A tryptophan on a helix of the target offers its broad, flat ring to any protein that settles against it. Around it lie a second tryptophan in the N-terminal loop and a helix bearing an isoleucine among polar side chains. The target is a hemerythrin-like metal-binding domain-containing protein from Desulfomonile tiedjei, and the design is a 70-residue minibinder that meets it with two helices. Every structure and binding change described here is a computational prediction, not an experimental observation.

Target sequence: MADWIPWSDDLNCNIAMIDEQHRELFRRFNVLGDAVWDGKGKEAVGELLDFLANYTIRHFGDEEALMATYKYPALAAHKKAHEDLVNEVQTFIQTYKTQEVNSSLIISVLNKLGDWTRGHIRGMDQEYSRYLKPKLDNL

Starting binder: SMSKEELKEEIKKTEDVLVDLREYLRELYIQLKAAGGKNATLQREIRITKGRIKYLEGYRKELKRRLRRA

In silico complex, binder last:
């Protein structure tokens, strides 16, 4: 059975720290996907949400710092996309804390956050990394 | 390769996830109807969920074929 959120090499931004962080995000989503296969999604979804609440702040901070350092023109739009994801994660955390954890919550975490993450990496992260890569290579 | 027992277990897991996905899809259609049939976010989630159901239905069919031959 394929991973819930499969990695592919076209997702590489070719910035080693960022690629490693992207792979860790995928790994953590797929831990929840595996737990769903084992009937343990209720136990695992809280762990993923806690991970995302902390890890995305660090990961987005690292990306935004790179973009700021090298004066990436679309930094503001990129930060807005990051803020939207952080807000979505917080909404899921509130639902998790205040409502019954059911299969719909677990699947919506995988679909909404997992697909957002892959799409963001394939689109906006590729755009900034292409802009930054020549500048990093000249150091 | 999977044993008969492993194939039966994998089929059961696939069927359990399909039940959850179909329930989630039903909820999405209810939400879309409540939104007047027009909501880009809900429509995208419906497409993703239907795609995953179709994939797992194919996977289950293949597992059942392997089980008959095991």
């Amino acid at each position: 059975m394929a991973d819930w959120i499969p990695w592919s090499d076209d997702l590489n931004c070719n910035i080693a720290m960022i690629d490693e962080q992207h792979r860790e995000l995928f790994r953590r989503f797929n831990v929840l996907g595996d737990a769903v296969w084992d009937g343990k999604g209720k136990e695992a979804v809280g762990e993923l949400l806690d991970f995302l609440a902390n890890y995305t702040i660090r990961h987005f901070g690292d990306e935004e710092a790179l973009m700021a350092t090298y004066k990436y023109p679309a930094l503001a739009a990129h930060k807005k996309a990051h803020e939207d994801l952080v807000n979505e994660v917080q909404t899921f955390i509130q639902t998790y804390k205040t409502q019954e954890v059911n299969s719909s919550l677990i699947i919506s975490v995988l679909n909404k956050l997992g697909d957002w993450t892959r799409g963001h990496i394939r689109g906006m992260d590729q755009e900034y990394s292409r802009y930054l890569k020549p500048k990093l290579d000249n150091l | 390769s999977m044993s008969k027992e492993e194939l039966k277990e994998e089929i059961k897991k696939t069927e359990d996830v399909l039940v959850d996905l179909r329930e989630y899809l039903r909820e999405l259609y209810i939400q879309l109807k409540a939104a007047g049939g027009k909501n880009a976010t809900l429509q995208r989630e419906i497409r993703i969920t239907k795609g995953r159901i179709k994939y797992l239905e194919g996977y289950r069919k293949e597992l059942k074929r392997r089980l008959r031959r095991a």

Binder helix 1 runs from target W37, past W4, to the stretch around I107. Helix 2 returns by way of target N111 and D115 to the N-terminal loop. Each round mutates the incumbent, the best binder so far, and is judged against it.

## Round 1: Y24→S

Y24, on helix 1, rests against target S104, I107 and S108. With Y24→S, engagement with the target likely intensifies, and the variant becomes the incumbent. The serine reaches only I107, but binder E45 gains a hydrogen bond to target S108. Removing the ring may give the glutamate access to that hydroxyl.

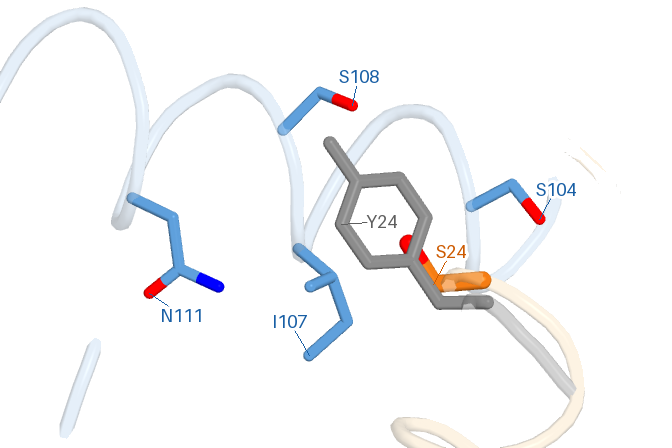
Y24→S with target S104, I107, S108 and N111, the old side chain in gray, the new in orange and target residues in blue. Here and below, any dashes link polar atoms that lie close in one sampled model; a bond that most other predictions lack is treated as absent in the text.

## Round 2: E27→K

E27, on helix 1, only grazes target S104 in the incumbent. Introduced into this binder, E27→K is a predicted setback for binding and is dropped. The lysine finds no lasting partner, and the binder sits differently on the target. Losing so light a contact hardly explains this, though the charge reversal may favor another placement.

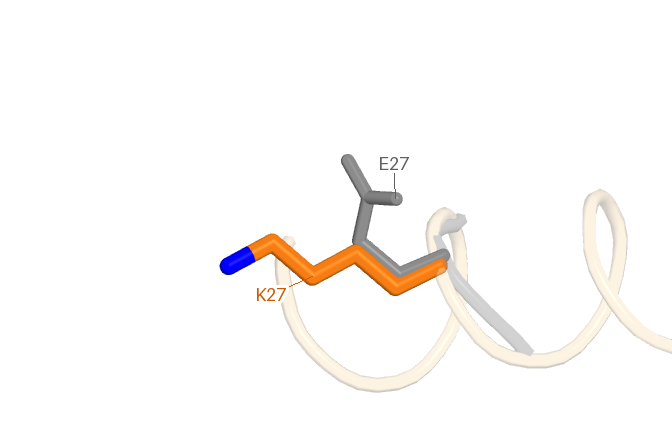
E27→K, with the old binder superimposed on the new pose.

## Round 3: E45→L

E45, on helix 2, hydrogen-bonds to target S108 and lies against target K112. All told, the E45→L variant is predicted to bind much more weakly, so the incumbent stands. No reliable binding arrangement emerges. Leucine can neither accept the hydrogen bond nor complement the lysine's charge, and this S24 binder may depend on those interactions.

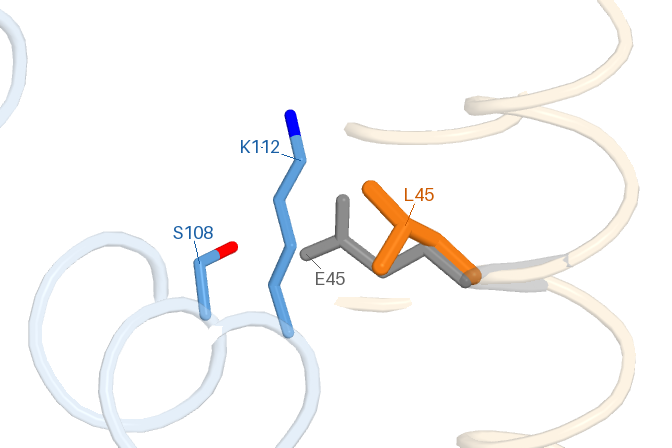
E45→L overlaid on the earlier pose, with target S108 and K112.

## Round 4: T14→A/Y59→R

T14 on helix 1 and Y59 on helix 2 both touch target W37. The T14→A/Y59→R change seems to hurt predicted binding badly and is discarded. The modelled complex is too uncertain to show new contacts. Trading an aromatic ring for a charge beside the tryptophan is a plausible cause, but this round cannot separate the mutations.

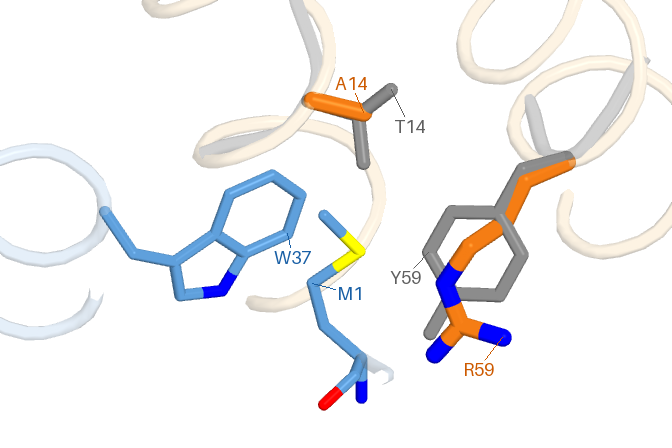
T14→A/Y59→R overlaid on the earlier pose, with target M1 and W37.

## Round 5: K13→G/T49→V

K13, on helix 1, lies along target W37 and forms a salt bridge with target D38. T49, on helix 2, hydrogen-bonds to target N111. Once K13→G/T49→V is in the sequence, affinity is expected to be far lower, and neither mutation is kept. The binder has no convincing placement. Neither polar interaction remains possible, and glycine also tends to destabilize helices, so several losses may add up.

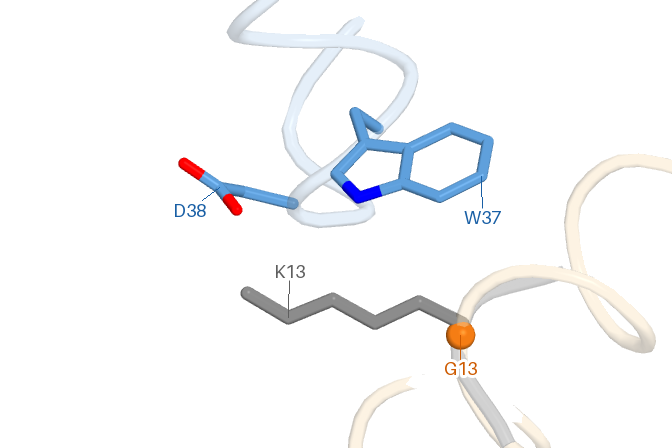
K13→G overlaid on the earlier pose, with target W37 and D38.

## Round 6: S24→Y/R52→H

S24 touches target I107, while R52, on helix 2, leans on target W4 and hydrogen-bonds to its backbone. The S24→Y/R52→H variant's predicted engagement fades sharply, leaving the incumbent in place. Its position on the target is uncertain. Because S24→Y simply restores the original residue, this is the starting binder with R52→H alone, which points to the histidine. It is probably too short to reproduce arginine's contacts.

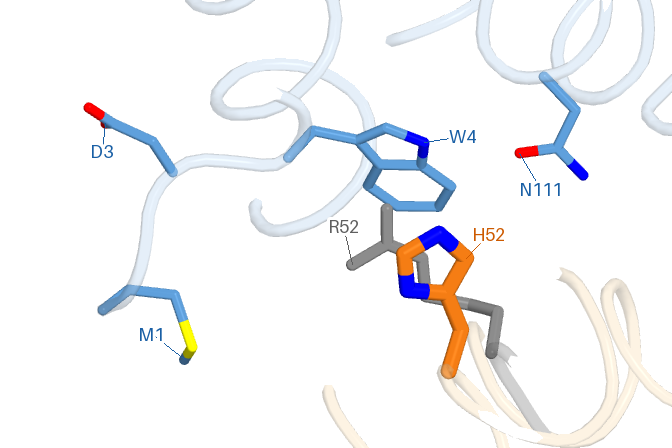
R52→H with target M1, D3, W4 and N111.

## Round 7: K13→R/E45→Y

K13 contacts target W37 and D38, and E45 contacts target S108 and K112. In this binder, K13→R/E45→Y is a major setback for computed binding and is rejected. There is no trustworthy complex to inspect. Arginine keeps the positive charge but changes its geometry, while tyrosine puts a bulky ring where a carboxylate was. Either could be responsible.

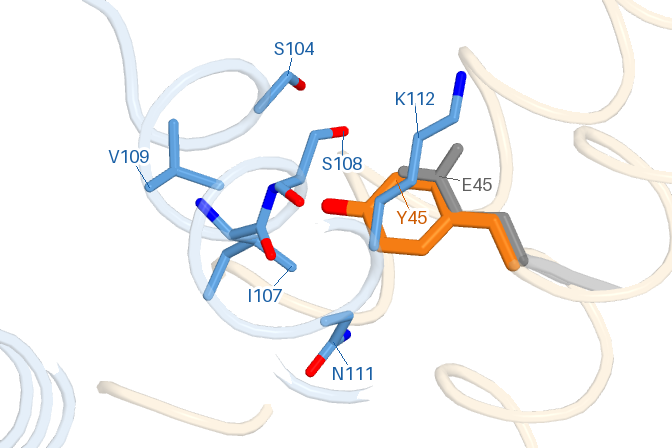
E45→Y overlaid on the earlier pose, with target residues including S108, N111 and K112.

## Round 8: L21→Q/R44→Y

L21, on helix 1, nestles against target W4 and I107, and R44, on helix 2, forms a salt bridge with target D115. Overall, the L21→Q/R44→Y variant is modelled to bind far more weakly and is set aside. No clear docking remains. Glutamine brings a polar amide into a hydrophobic patch and tyrosine removes a charge pair, but their shares of the loss are unknown.

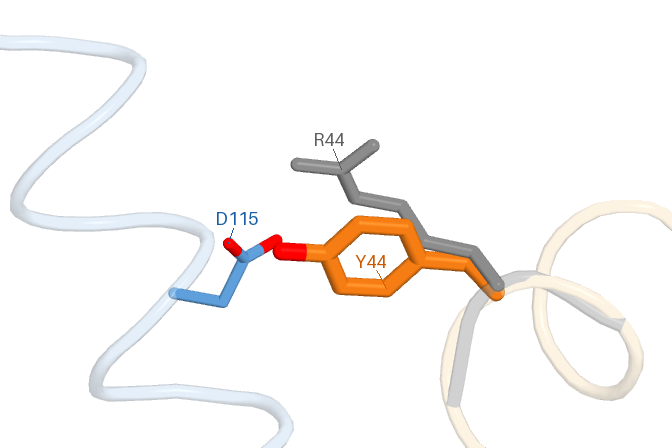
R44→Y overlaid on the earlier pose, with target D115.

## Round 9: T14→A/S24→Y

On helix 1, T14 touches target W37 and S24 touches target I107. The T14→A/S24→Y change seems to help predicted binding, and this variant is the new incumbent. A14 still meets W37, and Y24 again covers target S104, I107 and S108. Binder E10 gains a hydrogen bond to W37, and binder Y55 gains packing and a backbone hydrogen bond at target A2, while E45 loses its bond to S108.

This binder differs from the start only by T14→A, yet surpasses a design that had already beaten the start, so alanine earns the credit over the original sequence. Being small and helix-favoring, it may let helix 1 settle better against the tryptophan. That also makes Y59→R the likelier culprit in round 4.

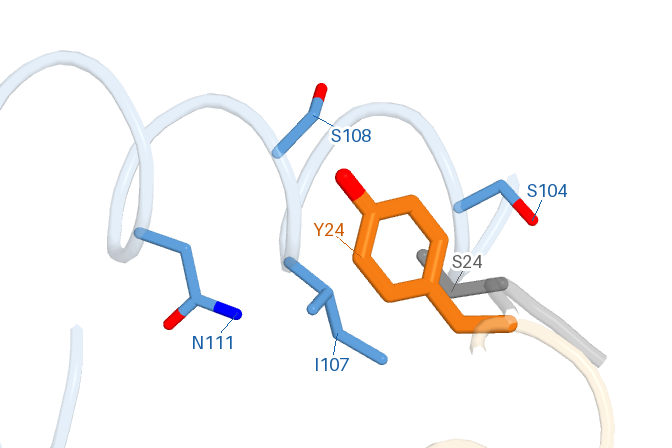
S24→Y with target S104, I107, S108 and N111.

## Round 10: K13→E/Y24→M

K13 pairs with target D38 beside W37, and Y24 spans target S104, I107 and S108. With K13→E/Y24→M in the sequence, expected affinity is much lower, so the incumbent stays. The variant cannot be placed with confidence. Glutamate would plausibly repel D38, although methionine may contribute too. Each variant altering K13 has fared very poorly, but always with a second mutation present.

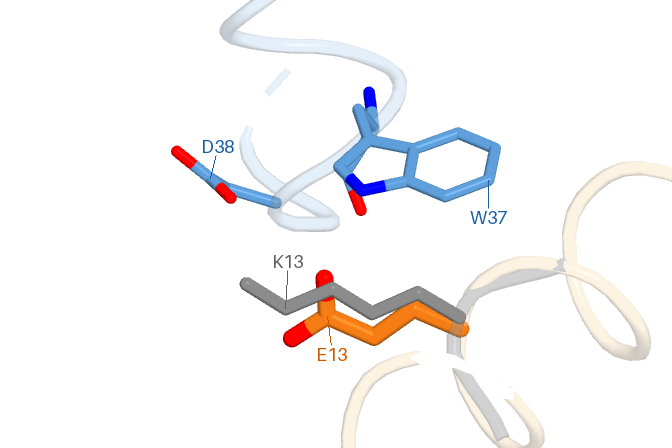
K13→E overlaid on the earlier pose, with target W37 and D38.

## Round 11: Y55→W

Y55, on helix 2, sits against target M1 and A2 and hydrogen-bonds to the A2 backbone. The Y55→W variant's engagement with the target likely fades, and tyrosine is retained. Tryptophan touches both residues but makes no hydrogen bond, and binder L56 and Y59 lose contact with M1. The larger ring apparently suits the target's N-terminus less well.

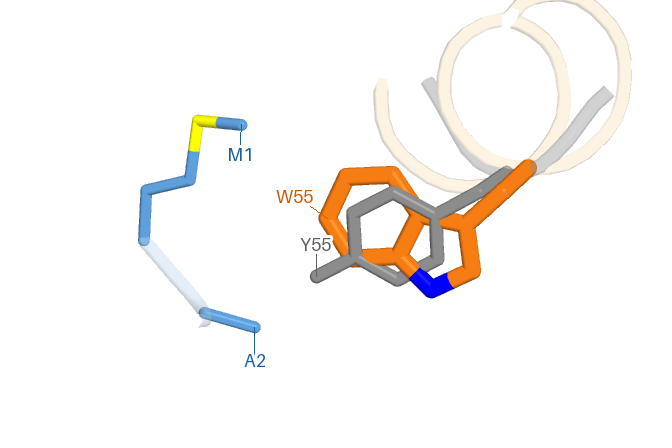
Y55→W with target M1 and A2.

## Round 12: T49→V

T49 hydrogen-bonds to target N111. Introduced alone, T49→V is predicted to be a neutral change for binding and is not carried forward. Valine, similar in shape but lacking the hydroxyl, only brushes N111. The hydrogen bond therefore seems to add little, which shifts suspicion for round 5 toward K13→G, though the incumbent has changed since then.

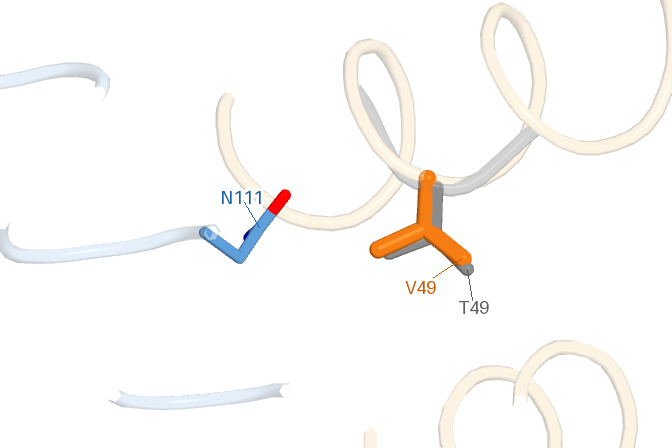
T49→V with target N111.

## Round 13: Y55→R

Y55 holds target M1 and A2 through packing and its backbone hydrogen bond. All told, the Y55→R variant is computed to bind more weakly and is dropped. Arginine makes no persistent contact, and a new hydrogen bond from binder R52 to target N111 does not compensate. Taken with the tryptophan result, this suggests that both tyrosine's ring and its hydroxyl matter here.

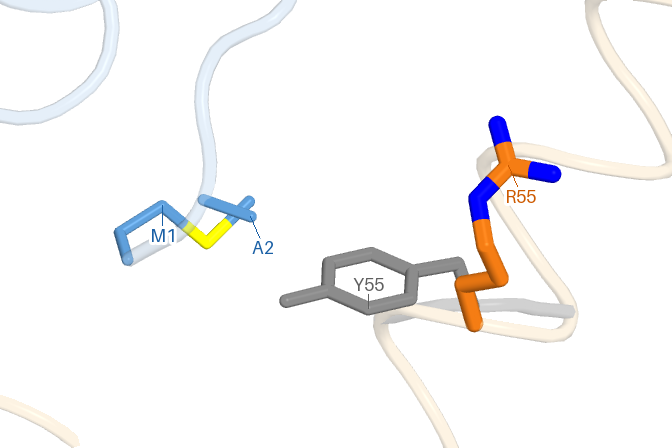
Y55→R with target M1 and A2.

## Round 14: V17→F

V17, on helix 1, fits among target W4, V36 and W37. The V17→F change seems to hurt modelled binding, so valine stays. Phenylalanine keeps those neighbors and reaches target I107, and binder D20 gains a hydrogen bond to target S103, but binder L21 loses contact with W4. The ring may crowd a patch that was already well filled, so added contacts need not mean a better fit.

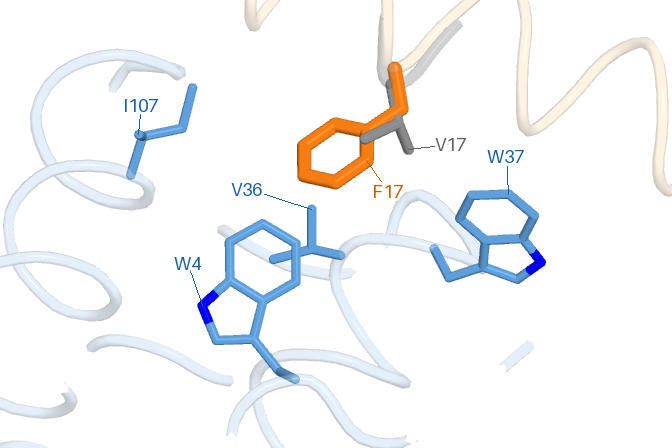
V17→F with target W4, V36, W37 and I107.

## Round 15: K54→E

K54, on helix 2, has no regular partner on the target. Once K54→E is in the sequence, predicted affinity is essentially unchanged, and the incumbent remains. Glutamate also stays clear of the target, which probably explains why the charge reversal is tolerated.

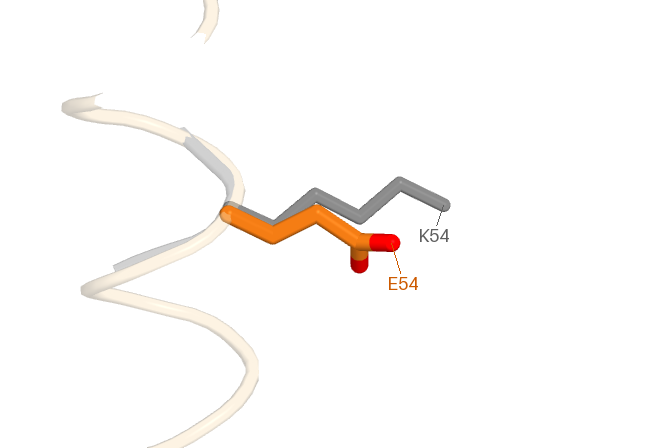
K54→E on the binder.

## Round 16: Y29→K

Y29, on helix 1, lies outside the interface. The Y29→K variant's engagement with the target likely remains steady, and the mutation is not adopted. Lysine picks up no lasting contact either, so this position appears to have little say in binding.

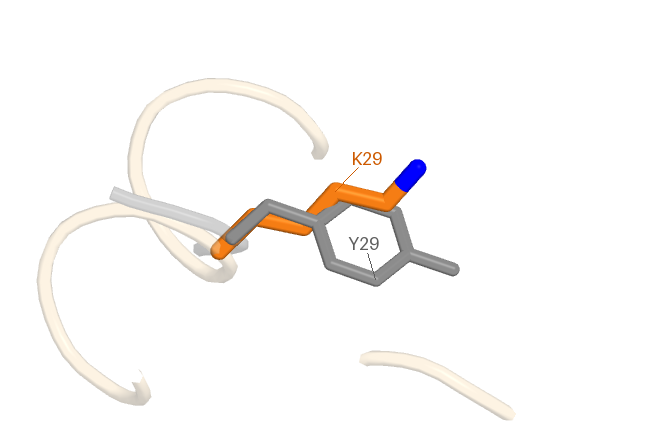
Y29→K on the binder.

## Round 17: I30→T/E45→L

I30, on helix 1, makes no sustained target contact, while E45 now touches only target K112. Introduced into this binder, I30→T/E45→L is a predicted improvement for binding, and both mutations enter the incumbent. T30 remains away from the target, whereas L45 lies against target N111 and K112. That makes leucine the likelier contributor, though the pair is not separated.

Compare round 3, where E45→L alone is very damaging. There, with S24 present, the glutamate hydrogen-bonds to target S108. Here that bond is already gone, so leucine may sacrifice less while packing along the lysine's hydrocarbon stem. The differences at binder positions 14 and 30 could also matter.

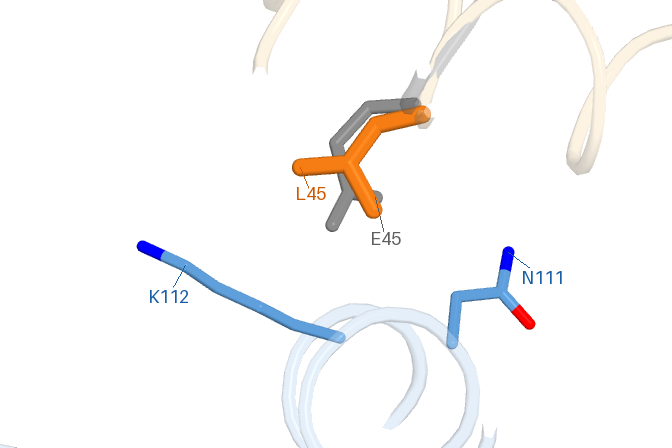
E45→L with target N111 and K112.

## What the target wants

The best design overall carries T14→A/I30→T/E45→L and is predicted to bind far better than the start, with a confidently modelled interface.

Final binder: SMSKEELKEEIKKAEDVLVDLREYLRELYTQLKAAGGKNATLQRLIRITKGRIKYLEGYRKELKRRLRRA

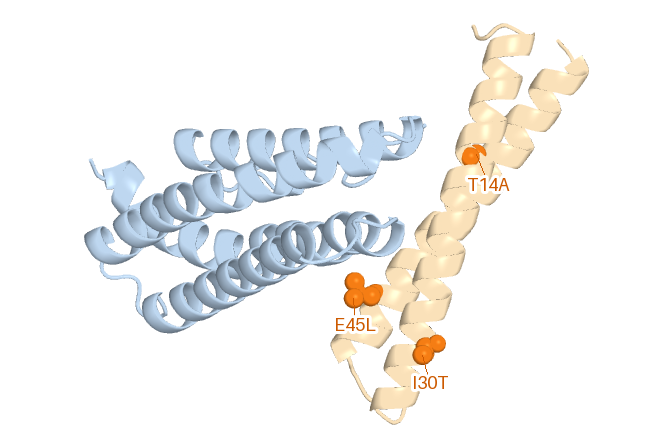
The final complex, with the target pale blue, the binder pale orange and side chains that differ from the start as orange spheres.

The predictions favor compact nonpolar side chains over target W37, W4 and I107: alanine at binder position 14, valine rather than phenylalanine at 17 and, less directly tested, leucine at 21. Along the target's N-terminal loop they favor the long R52 against W4 and tyrosine at 55, where neither tryptophan nor arginine does as well. Binder Y59, touching target M1 and W37, is probably worth keeping aromatic.

Around this core, the favored design sets K13 against target D38 and R44 against target D115, although the evidence for both charges comes from paired mutations. Binder E10 and E27 hydrogen-bond to target W37 and S104, respectively, and lysine at 27 is disfavored. Positions 24 and 45 seem best chosen together, with glutamate accompanying serine and leucine accompanying tyrosine. Positions 29, 49 and 54 tolerate the substitutions tried.

Above all, the predictions argue against crowding the two tryptophans, replacing their nonpolar or aromatic partners with polar ones, or removing the positive charges that face the target's aspartates.